Student: What is the target, and where is the binder modeled to sit?

Tutor: It is a DUF2505 domain-containing protein from Actinomycetes. The binder, a nanobody, covers a patch of helices, strands and loops. All structures and binding effects here are computed, and none has been tested experimentally.

Student: The target sequence is: MQISESFVYPAPVELVFEMMTDEDFQSQVCVATFAISHSVEITFDGPDRAAVHTSREMPTKGFPDYAKRIVGMSITANQTIVYDDPDEEGVRFGNMRISMGHAPVGLIGSIVLTPTAEDHTKVEVLGELTSSIPLIGNKIVEAAAPLVTAGIHKERETGLAWLTRV

The starting nanobody, numbered sequentially, is: EVQLVESGGGVVQPGGSLRLSCAASGFTISNDALYWYRQAAGIERELIASISSDGTTLYVDSVKGRFTISRDNSENTMYLQMNSLRAEDTGLYYCARYDSGEEKIRERKAYWGQGTLVTVSS

In silico complex, binder last:
């Protein structure tokens, strides 16, 4: 199942990248998505390359009963985004992976930060949500997709507040 | 000296309209993003709309479809057209500009106007 979200931040791409590689910001996103617990680890390779790893214990409240039977009362979501150097136009590409602990569902995709002007940044999140189990996996993917989308929207809200706080 | 001066605030009934202006001096707005913030009593300033140097706009959900941000570079002025005003729109409205070229948010400096008061009451 394809996940596609696009939005704009009213800040230059360098500030958006600083935010995306900020430990406090990533922690606030985890809290905003109602994580029971979380951890954040960020490592840099020079000024522009970074690996952002988050681990979130997420409640399965609101999952269909069949999904809860498979994944239990909580699920651990492990997310890694690896940012490469900006291109000649200042575009920053993040290679994104999400795994769900023991659940047979994951996401492989990208986050792209594009300067639309010196002072605004377009964010594009594209991903493929898939399962290793053909029939039951499709139902788990269908149940997970709205939650992934809602999580992206919560991250957008958190980022807007972060970038425009006085 | 960089200055931003807001005007156009006033008292209006619910459902009414106002147009705010933000006149800039000491710099040319054509290369800058500009921002409208709102401050209700007892609350921190919050962003409500922004417009980039190329005219790209952003609105928070509470004002989408009711407010329109615009810029007139020849008059060095930004505007906020506010329609279908509600009591919760009452507050002090500020325009803002940030320093360009900063790569760290803690080094980013904002320039504010003094604000213009909007009161929505019956």
């Amino acid at each position: 199942m394809q996940i596609s979200e696009s939005f704009v931040y009213p800040a230059p791409v360098e500030l958006v990248f600083e935010m995306m590689t900020d430990e406090d910001f990533q922690s606030q996103v985890c809290v905003a998505t109602f994580a029971i617990s979380h951890s954040v680890e960020i490592t840099f390779d020079g000024p522009d390359r970074a690996a952002v790893h988050t681990s979130r214990e997420m409640p399965t409240k609101g999952f269909p009963d069949y999904a809860k039977r498979i994944v239990g009362m909580s699920i651990t979501a492990n997310q890694t985004i690896v940012y490469d150097d900006p291109d000649e136009e200042g575009v920053r590409f993040g290679n994104m992976r999400i795994s769900m602990g023991h659940a047979p569902v994951g996401l492989i995709g990208s986050i792209v930060l594009t300067p639309t002007a010196e002072d605004h940044t377009k964010v594009e999140v594209l991903g493929e949500l898939t399962s290793s189990i053909p029939l039951i996996g499709n139902k788990i993917v269908e149940a997970a997709a709205p939650l992934v989308t809602a999580g992206i929207h919560k991250e957008r809200e958190t980022g807007l507040a972060w970038l425009t706080r006085v | 000296e960089v200055q931003l001066v807001e005007s156009g605030g006033g008292v209006v009934q619910p459902g009414g309209s106002l147009r705010l202006s933000c006149a800039a001096s000491g710099f040319t707005i054509s290369n800058d993003a500009l921002y409208w913030y709102r401050q209700a009593a007892g609350i921190e300033r919050e962003l409500i709309a922004s417009i980039s140097s190329d005219g790209t706009t952003l609105y928070v959900d509470s004002v989408k479809g009711r407010f329109t941000i615009s810029r007139d570079n020849s008059e060095n002025t930004m505007y906020l057209q506010m329609n279908s005003l509600r009591a919760e729109d009452t507050g002090l409205y500020y325009c803002a500009r940030y320093d360009s070229g900063e790569e760290k948010i803690r080094e980013r400096k904002a320039y504010w106007g003094q604000g213009t008061l909007v009161t929505v009451s019956s």

Each step is compared with the best design so far, the reference. Binder Tyr35 in CDR1 rests against target Pro10 and hydrogen-bonds to its backbone. What is the verdict on Tyr35→Phe: tighter, looser or the same?

Tutor: Looser, by prediction, with no reliable pose. Phenylalanine keeps the ring but lacks the hydroxyl, suggesting that the hydrogen bond matters.

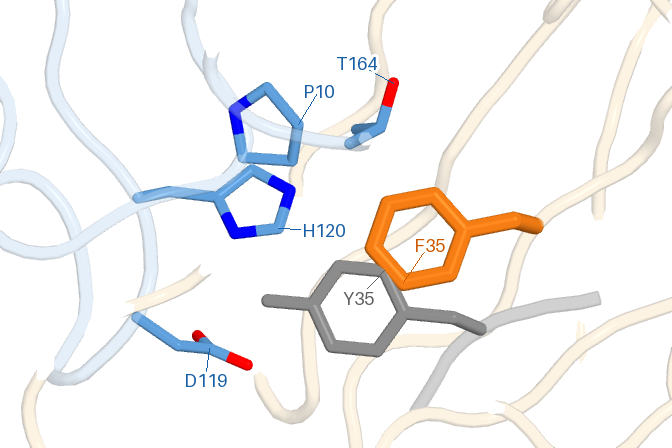
Tyr35→Phe near target Pro10 and His120, with the old side chain gray, the new one orange and target residues blue. Each close-up shows one of several predicted models, with close polar atoms joined by dashes; some don't hold up in repeat predictions, and the text doesn't count them.

Student: Binder Lys104 in CDR3 lies against target Glu18. Is it true that Lys104→Ser leaves binding unaffected?

Tutor: No, predicted binding rises, and this becomes the reference. Serine hydrogen-bonds to Glu18, perhaps because a short side chain is easier to position than a flexible lysine.

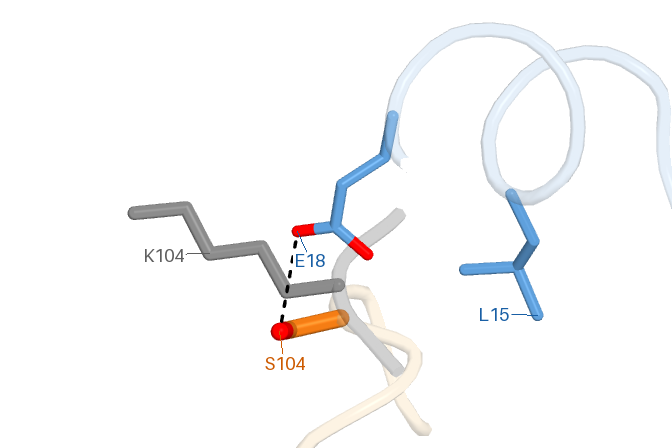
Lys104→Ser beside target Leu15 and Glu18.

Student: Binder Ser52 in CDR2 touches target His120, while Arg108 in CDR3 contacts target Ala11 and Leu15 and hydrogen-bonds to the Leu163 backbone. In which direction does Ser52→Thr + Arg108→Ser push binding?

Tutor: Sharply downward in the model, leaving no dependable pose. Losing arginine's reach is a plausible cause, but either mutation could be responsible.

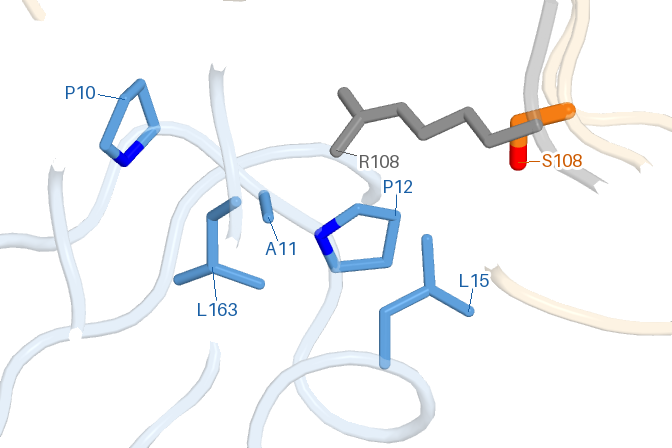
Arg108→Ser overlaid on the earlier pose, near target Ala11, Leu15 and Leu163.

Student: Binder Glu103 in CDR3 only grazes target Leu15 and Glu18. How is binding affected by Glu103→Arg?

Tutor: Hardly at all, by prediction, so the reference stays. Arginine grazes the same residues, apparently too loosely for the charge reversal to matter.

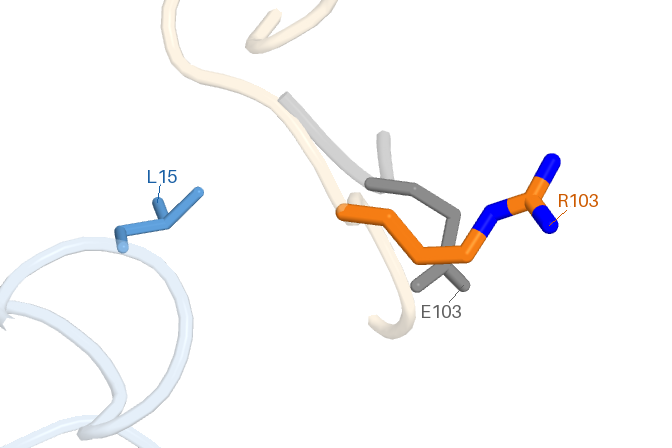
Glu103→Arg near target Leu15.

Student: Binder Arg106 in CDR3 forms a salt bridge with target Asp22. Is Arg106→Pro tighter, looser or the same?

Tutor: Much looser in the model, with no trustworthy pose. Proline removes the charge and restricts the backbone, and either could unsettle this loop.

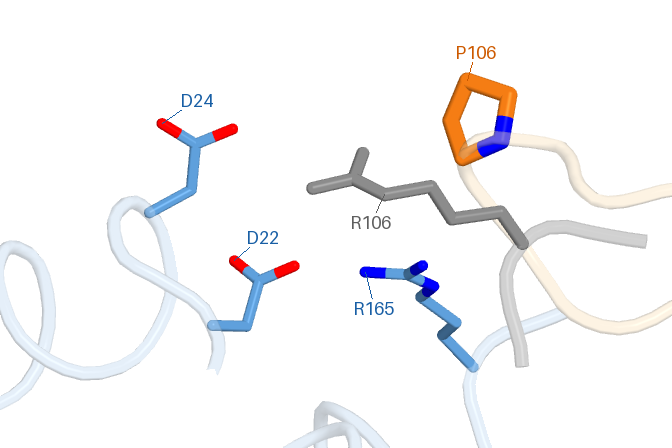
Arg106→Pro overlaid on the earlier pose, near target Asp22, Asp24 and Arg165.

Student: Binder Ile105 in CDR3 touches target Leu15, Glu18 and Leu163, and its backbone hydrogen-bonds to Glu18. Binder Glu103 remains peripheral. Would Glu103→Arg + Ile105→Gln leave binding unaffected?

Tutor: No, binding is predicted to rise, and both mutations enter the reference. Gln105 keeps the Glu18 bond and Leu163 contact, and adds a hydrogen bond to the Leu163 backbone, which isoleucine's side chain cannot make. Arg103 only skims the target and is neutral alone, so glutamine probably deserves the credit.

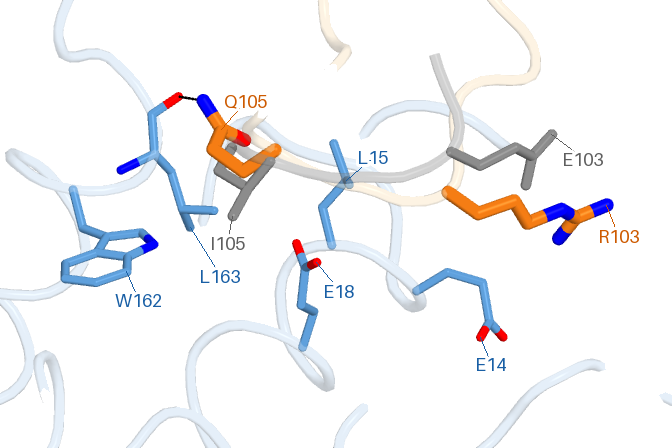
Glu103→Arg + Ile105→Gln near target Glu14, Leu15, Glu18 and Leu163.

Student: Binder Ser53 in CDR2 hydrogen-bonds to target Asp119 through both backbone and side chain. Which way does Ser53→Leu push binding?

Tutor: Downward, by prediction. Only the backbone bond survives, so the missing hydroxyl is the likely cost. Binder Arg106 gains contact with target Trp162, and binder Asp61 escapes the like charge of target Glu157, but these do not appear to compensate.

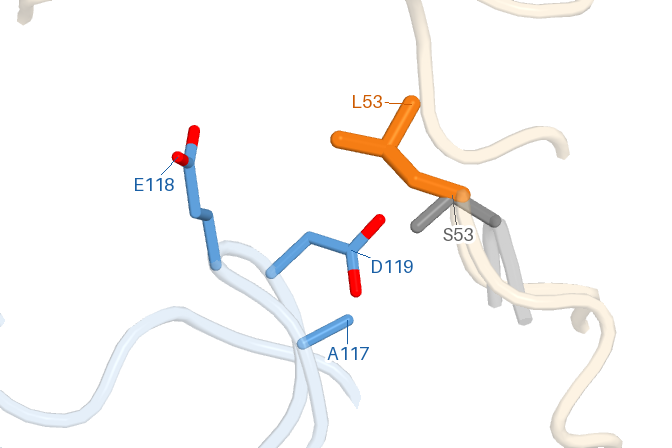
Ser53→Leu beside target Ala117, Glu118 and Asp119.

Student: Binder Ala33 in CDR1 touches target Asp119 and bonds to it through its own backbone, while binder Gln105 links target Glu18 and Leu163. How does Ala33→Thr + Gln105→Asn affect binding?

Tutor: Very negatively in the model, and the pose is uncertain. Asparagine may fall short of Leu163, or threonine may crowd Asp119. This step cannot separate them.

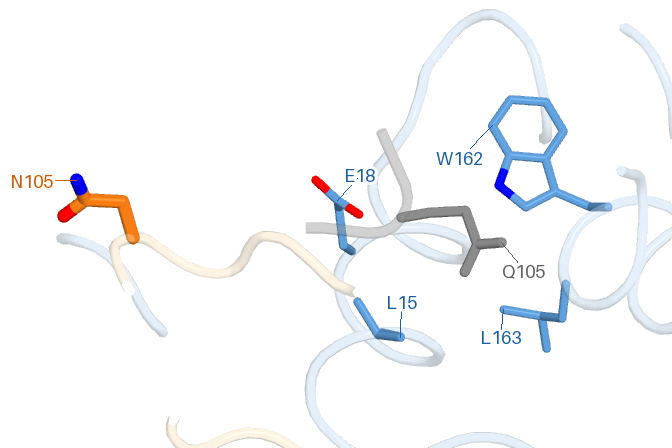
Gln105→Asn overlaid on the earlier pose, near target Glu18 and Leu163.

Student: Binder Ser50 in CDR2 hydrogen-bonds to target His120. What is the verdict on Ser50→Ala?

Tutor: Far looser predicted binding, without a reliable pose. Only a hydroxyl is removed, which suggests that its bond to histidine is an anchor.

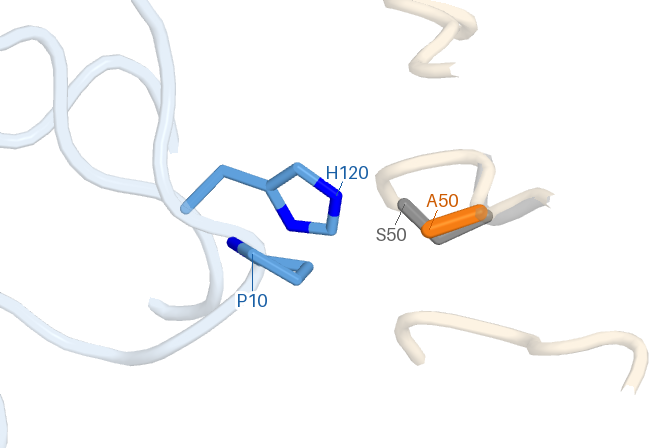
Ser50→Ala overlaid on the earlier pose, near target Pro10 and His120.

Student: Binder Arg108 still lies along target Ala11 and Leu15 and bonds to the Leu163 backbone. Is binding indifferent to Arg108→Phe?

Tutor: No, it is expected to drop steeply, and no convincing pose emerges. A rigid ring offers nonpolar surface but no hydrogen-bond donor, and this position probably needs both.

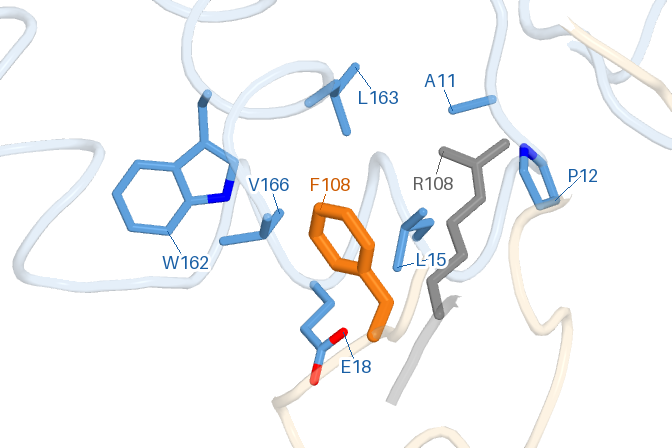
Arg108→Phe near target Ala11, Leu15 and Leu163.

Student: Binder Asp54 in CDR2 contacts target Ala117, and Tyr98 in CDR3 brushes target Leu163 and Thr164. Where does Asp54→Ile + Tyr98→Asp push binding?

Tutor: Far downward, by prediction, with the pose unresolved. Those modest contacts do not explain the drop, and neither mutation can be singled out.

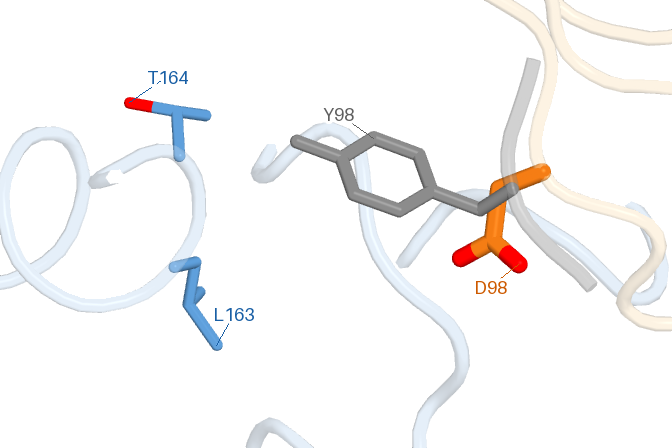
Tyr98→Asp overlaid on the earlier pose, near target Leu163 and Thr164.

Student: Binder Gln105 bonds to target Glu18 and Leu163, and also rests on the latter. How is binding affected by Gln105→Arg?

Tutor: Very negatively in the model. Arginine keeps the Glu18 bond but trades Leu163 for the backbone of target Trp162, while binder Ser53 loses a hydrogen bond to target Asp119. Glutamine's length seems to fit better.

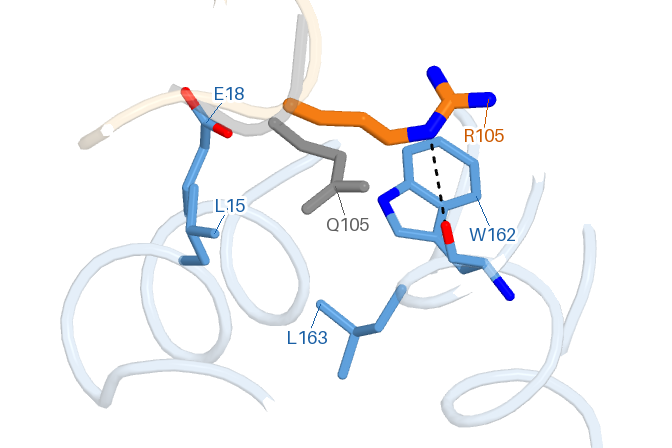
Gln105→Arg near target Glu18, Trp162 and Leu163.

Student: Binder Leu58 in CDR2 sits against target Val8, Tyr9 and Pro10. Tighter, looser or the same with Leu58→Val?

Tutor: Tighter, by prediction, making this the reference. Valine keeps the Val8 and Pro10 contacts, and binder Arg108 gains a hydrogen bond to the Pro10 backbone. The smaller side chain may let the surfaces settle closer.

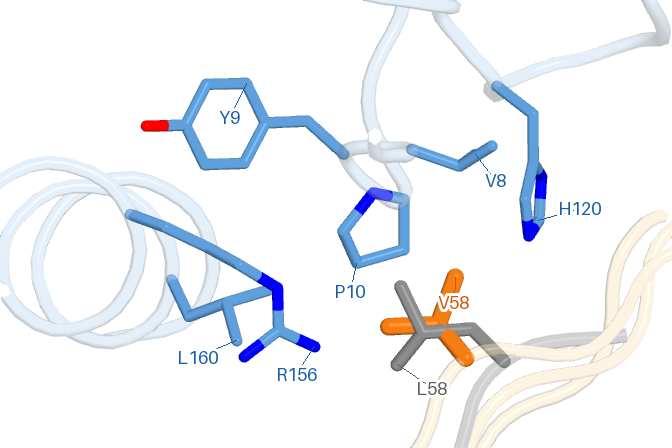
Leu58→Val beside target Val8, Tyr9 and Pro10.

Student: Binder Tyr35 still touches target Pro10 and bonds to its backbone. Would Tyr35→Asn leave binding unchanged?

Tutor: No, modeled binding falls sharply. Asparagine makes no lasting target contact. Binder Arg108 loses its Pro10 bond and binder Tyr37 its contact with target Val166, although binder Ser50 now meets Pro10 and binder Arg106 pairs with target Asp22. Taken with phenylalanine, this suggests a need for both the ring's reach and its hydroxyl.

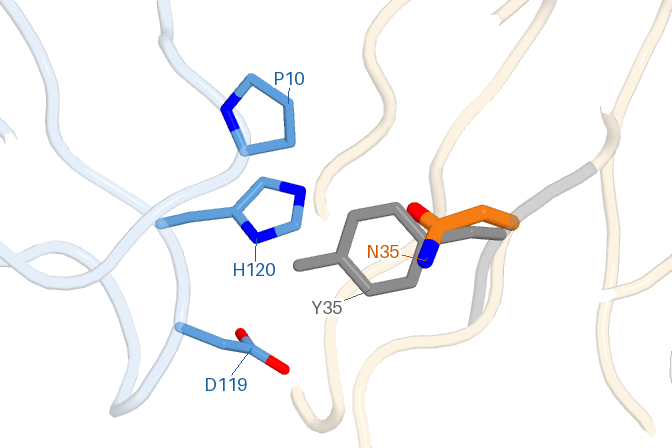
Tyr35→Asn near target Pro10, Asp119 and His120.

Student: Binder Asp32 in CDR1 lies near target Glu118, another negative charge. In which direction does Asp32→Tyr push binding?

Tutor: Nowhere much, by prediction, so the reference stays. Tyrosine removes the charge and only brushes Glu118, suggesting that the repulsion costs little.

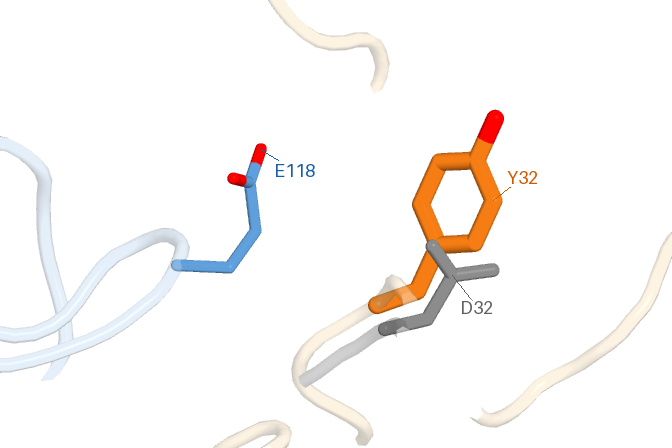
Asp32→Tyr beside target Glu118.

Student: Binder Asp54 now just skims target Ala117. How does Asp54→Phe affect binding?

Tutor: Very negatively in the model, with no dependable pose. So faint a contact does not explain it, though this loop may tolerate bulky nonpolar residues poorly.

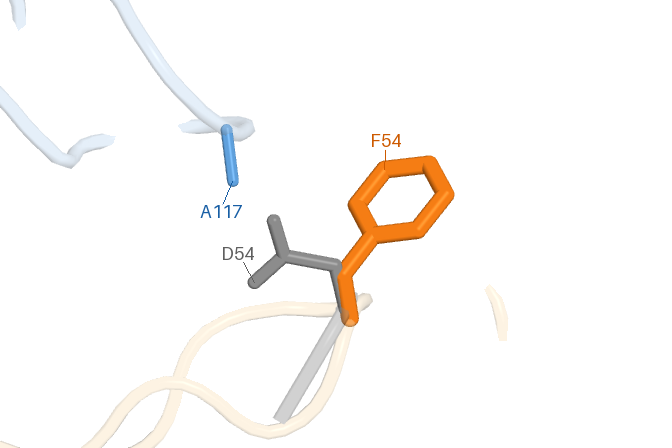
Asp54→Phe overlaid on the earlier pose, near target Ala117.

Student: Which design ranks best overall?

Tutor: The one carrying Leu58→Val + Glu103→Arg + Lys104→Ser + Ile105→Gln. Its predicted binding is far better than the start's, with moderate confidence in the interface. Its sequence is: EVQLVESGGGVVQPGGSLRLSCAASGFTISNDALYWYRQAAGIERELIASISSDGTTVYVDSVKGRFTISRDNSENTMYLQMNSLRAEDTGLYYCARYDSGERSQRERKAYWGQGTLVTVSS

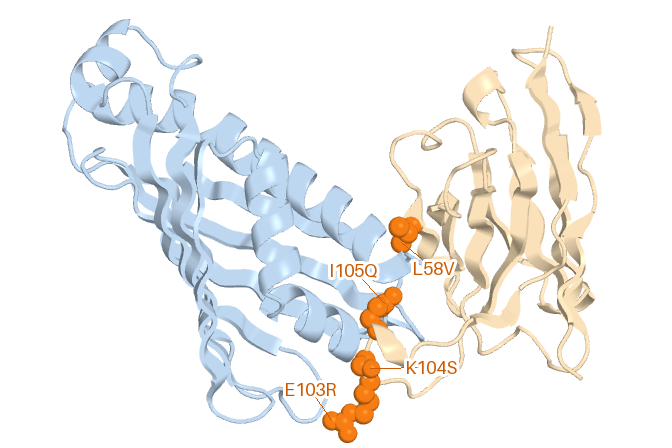
The final complex, with the target pale blue, the binder pale orange and side chains that differ from the start as orange spheres.

Student: So what does this target want from a binder?

Tutor: The predictions favor side chains of the right length to hydrogen-bond to its backbone: binder Tyr35 to target Pro10, Gln105 to target Leu163, and Arg108 to both. They also favor small hydroxyl-bearing residues at binder positions 50, 53 and 104, and a compact valine at 58 against target Val8 and Pro10. Binder framework residues Tyr37, Leu47 and Trp112 cover target Thr164 and Val166, though no step varies them.

Binder positions 32 and 103 look tolerant. The predictions argue against removing the anchoring hydroxyls, lengthening Gln105 to arginine, or placing proline at 106 or phenylalanine at 54 or 108.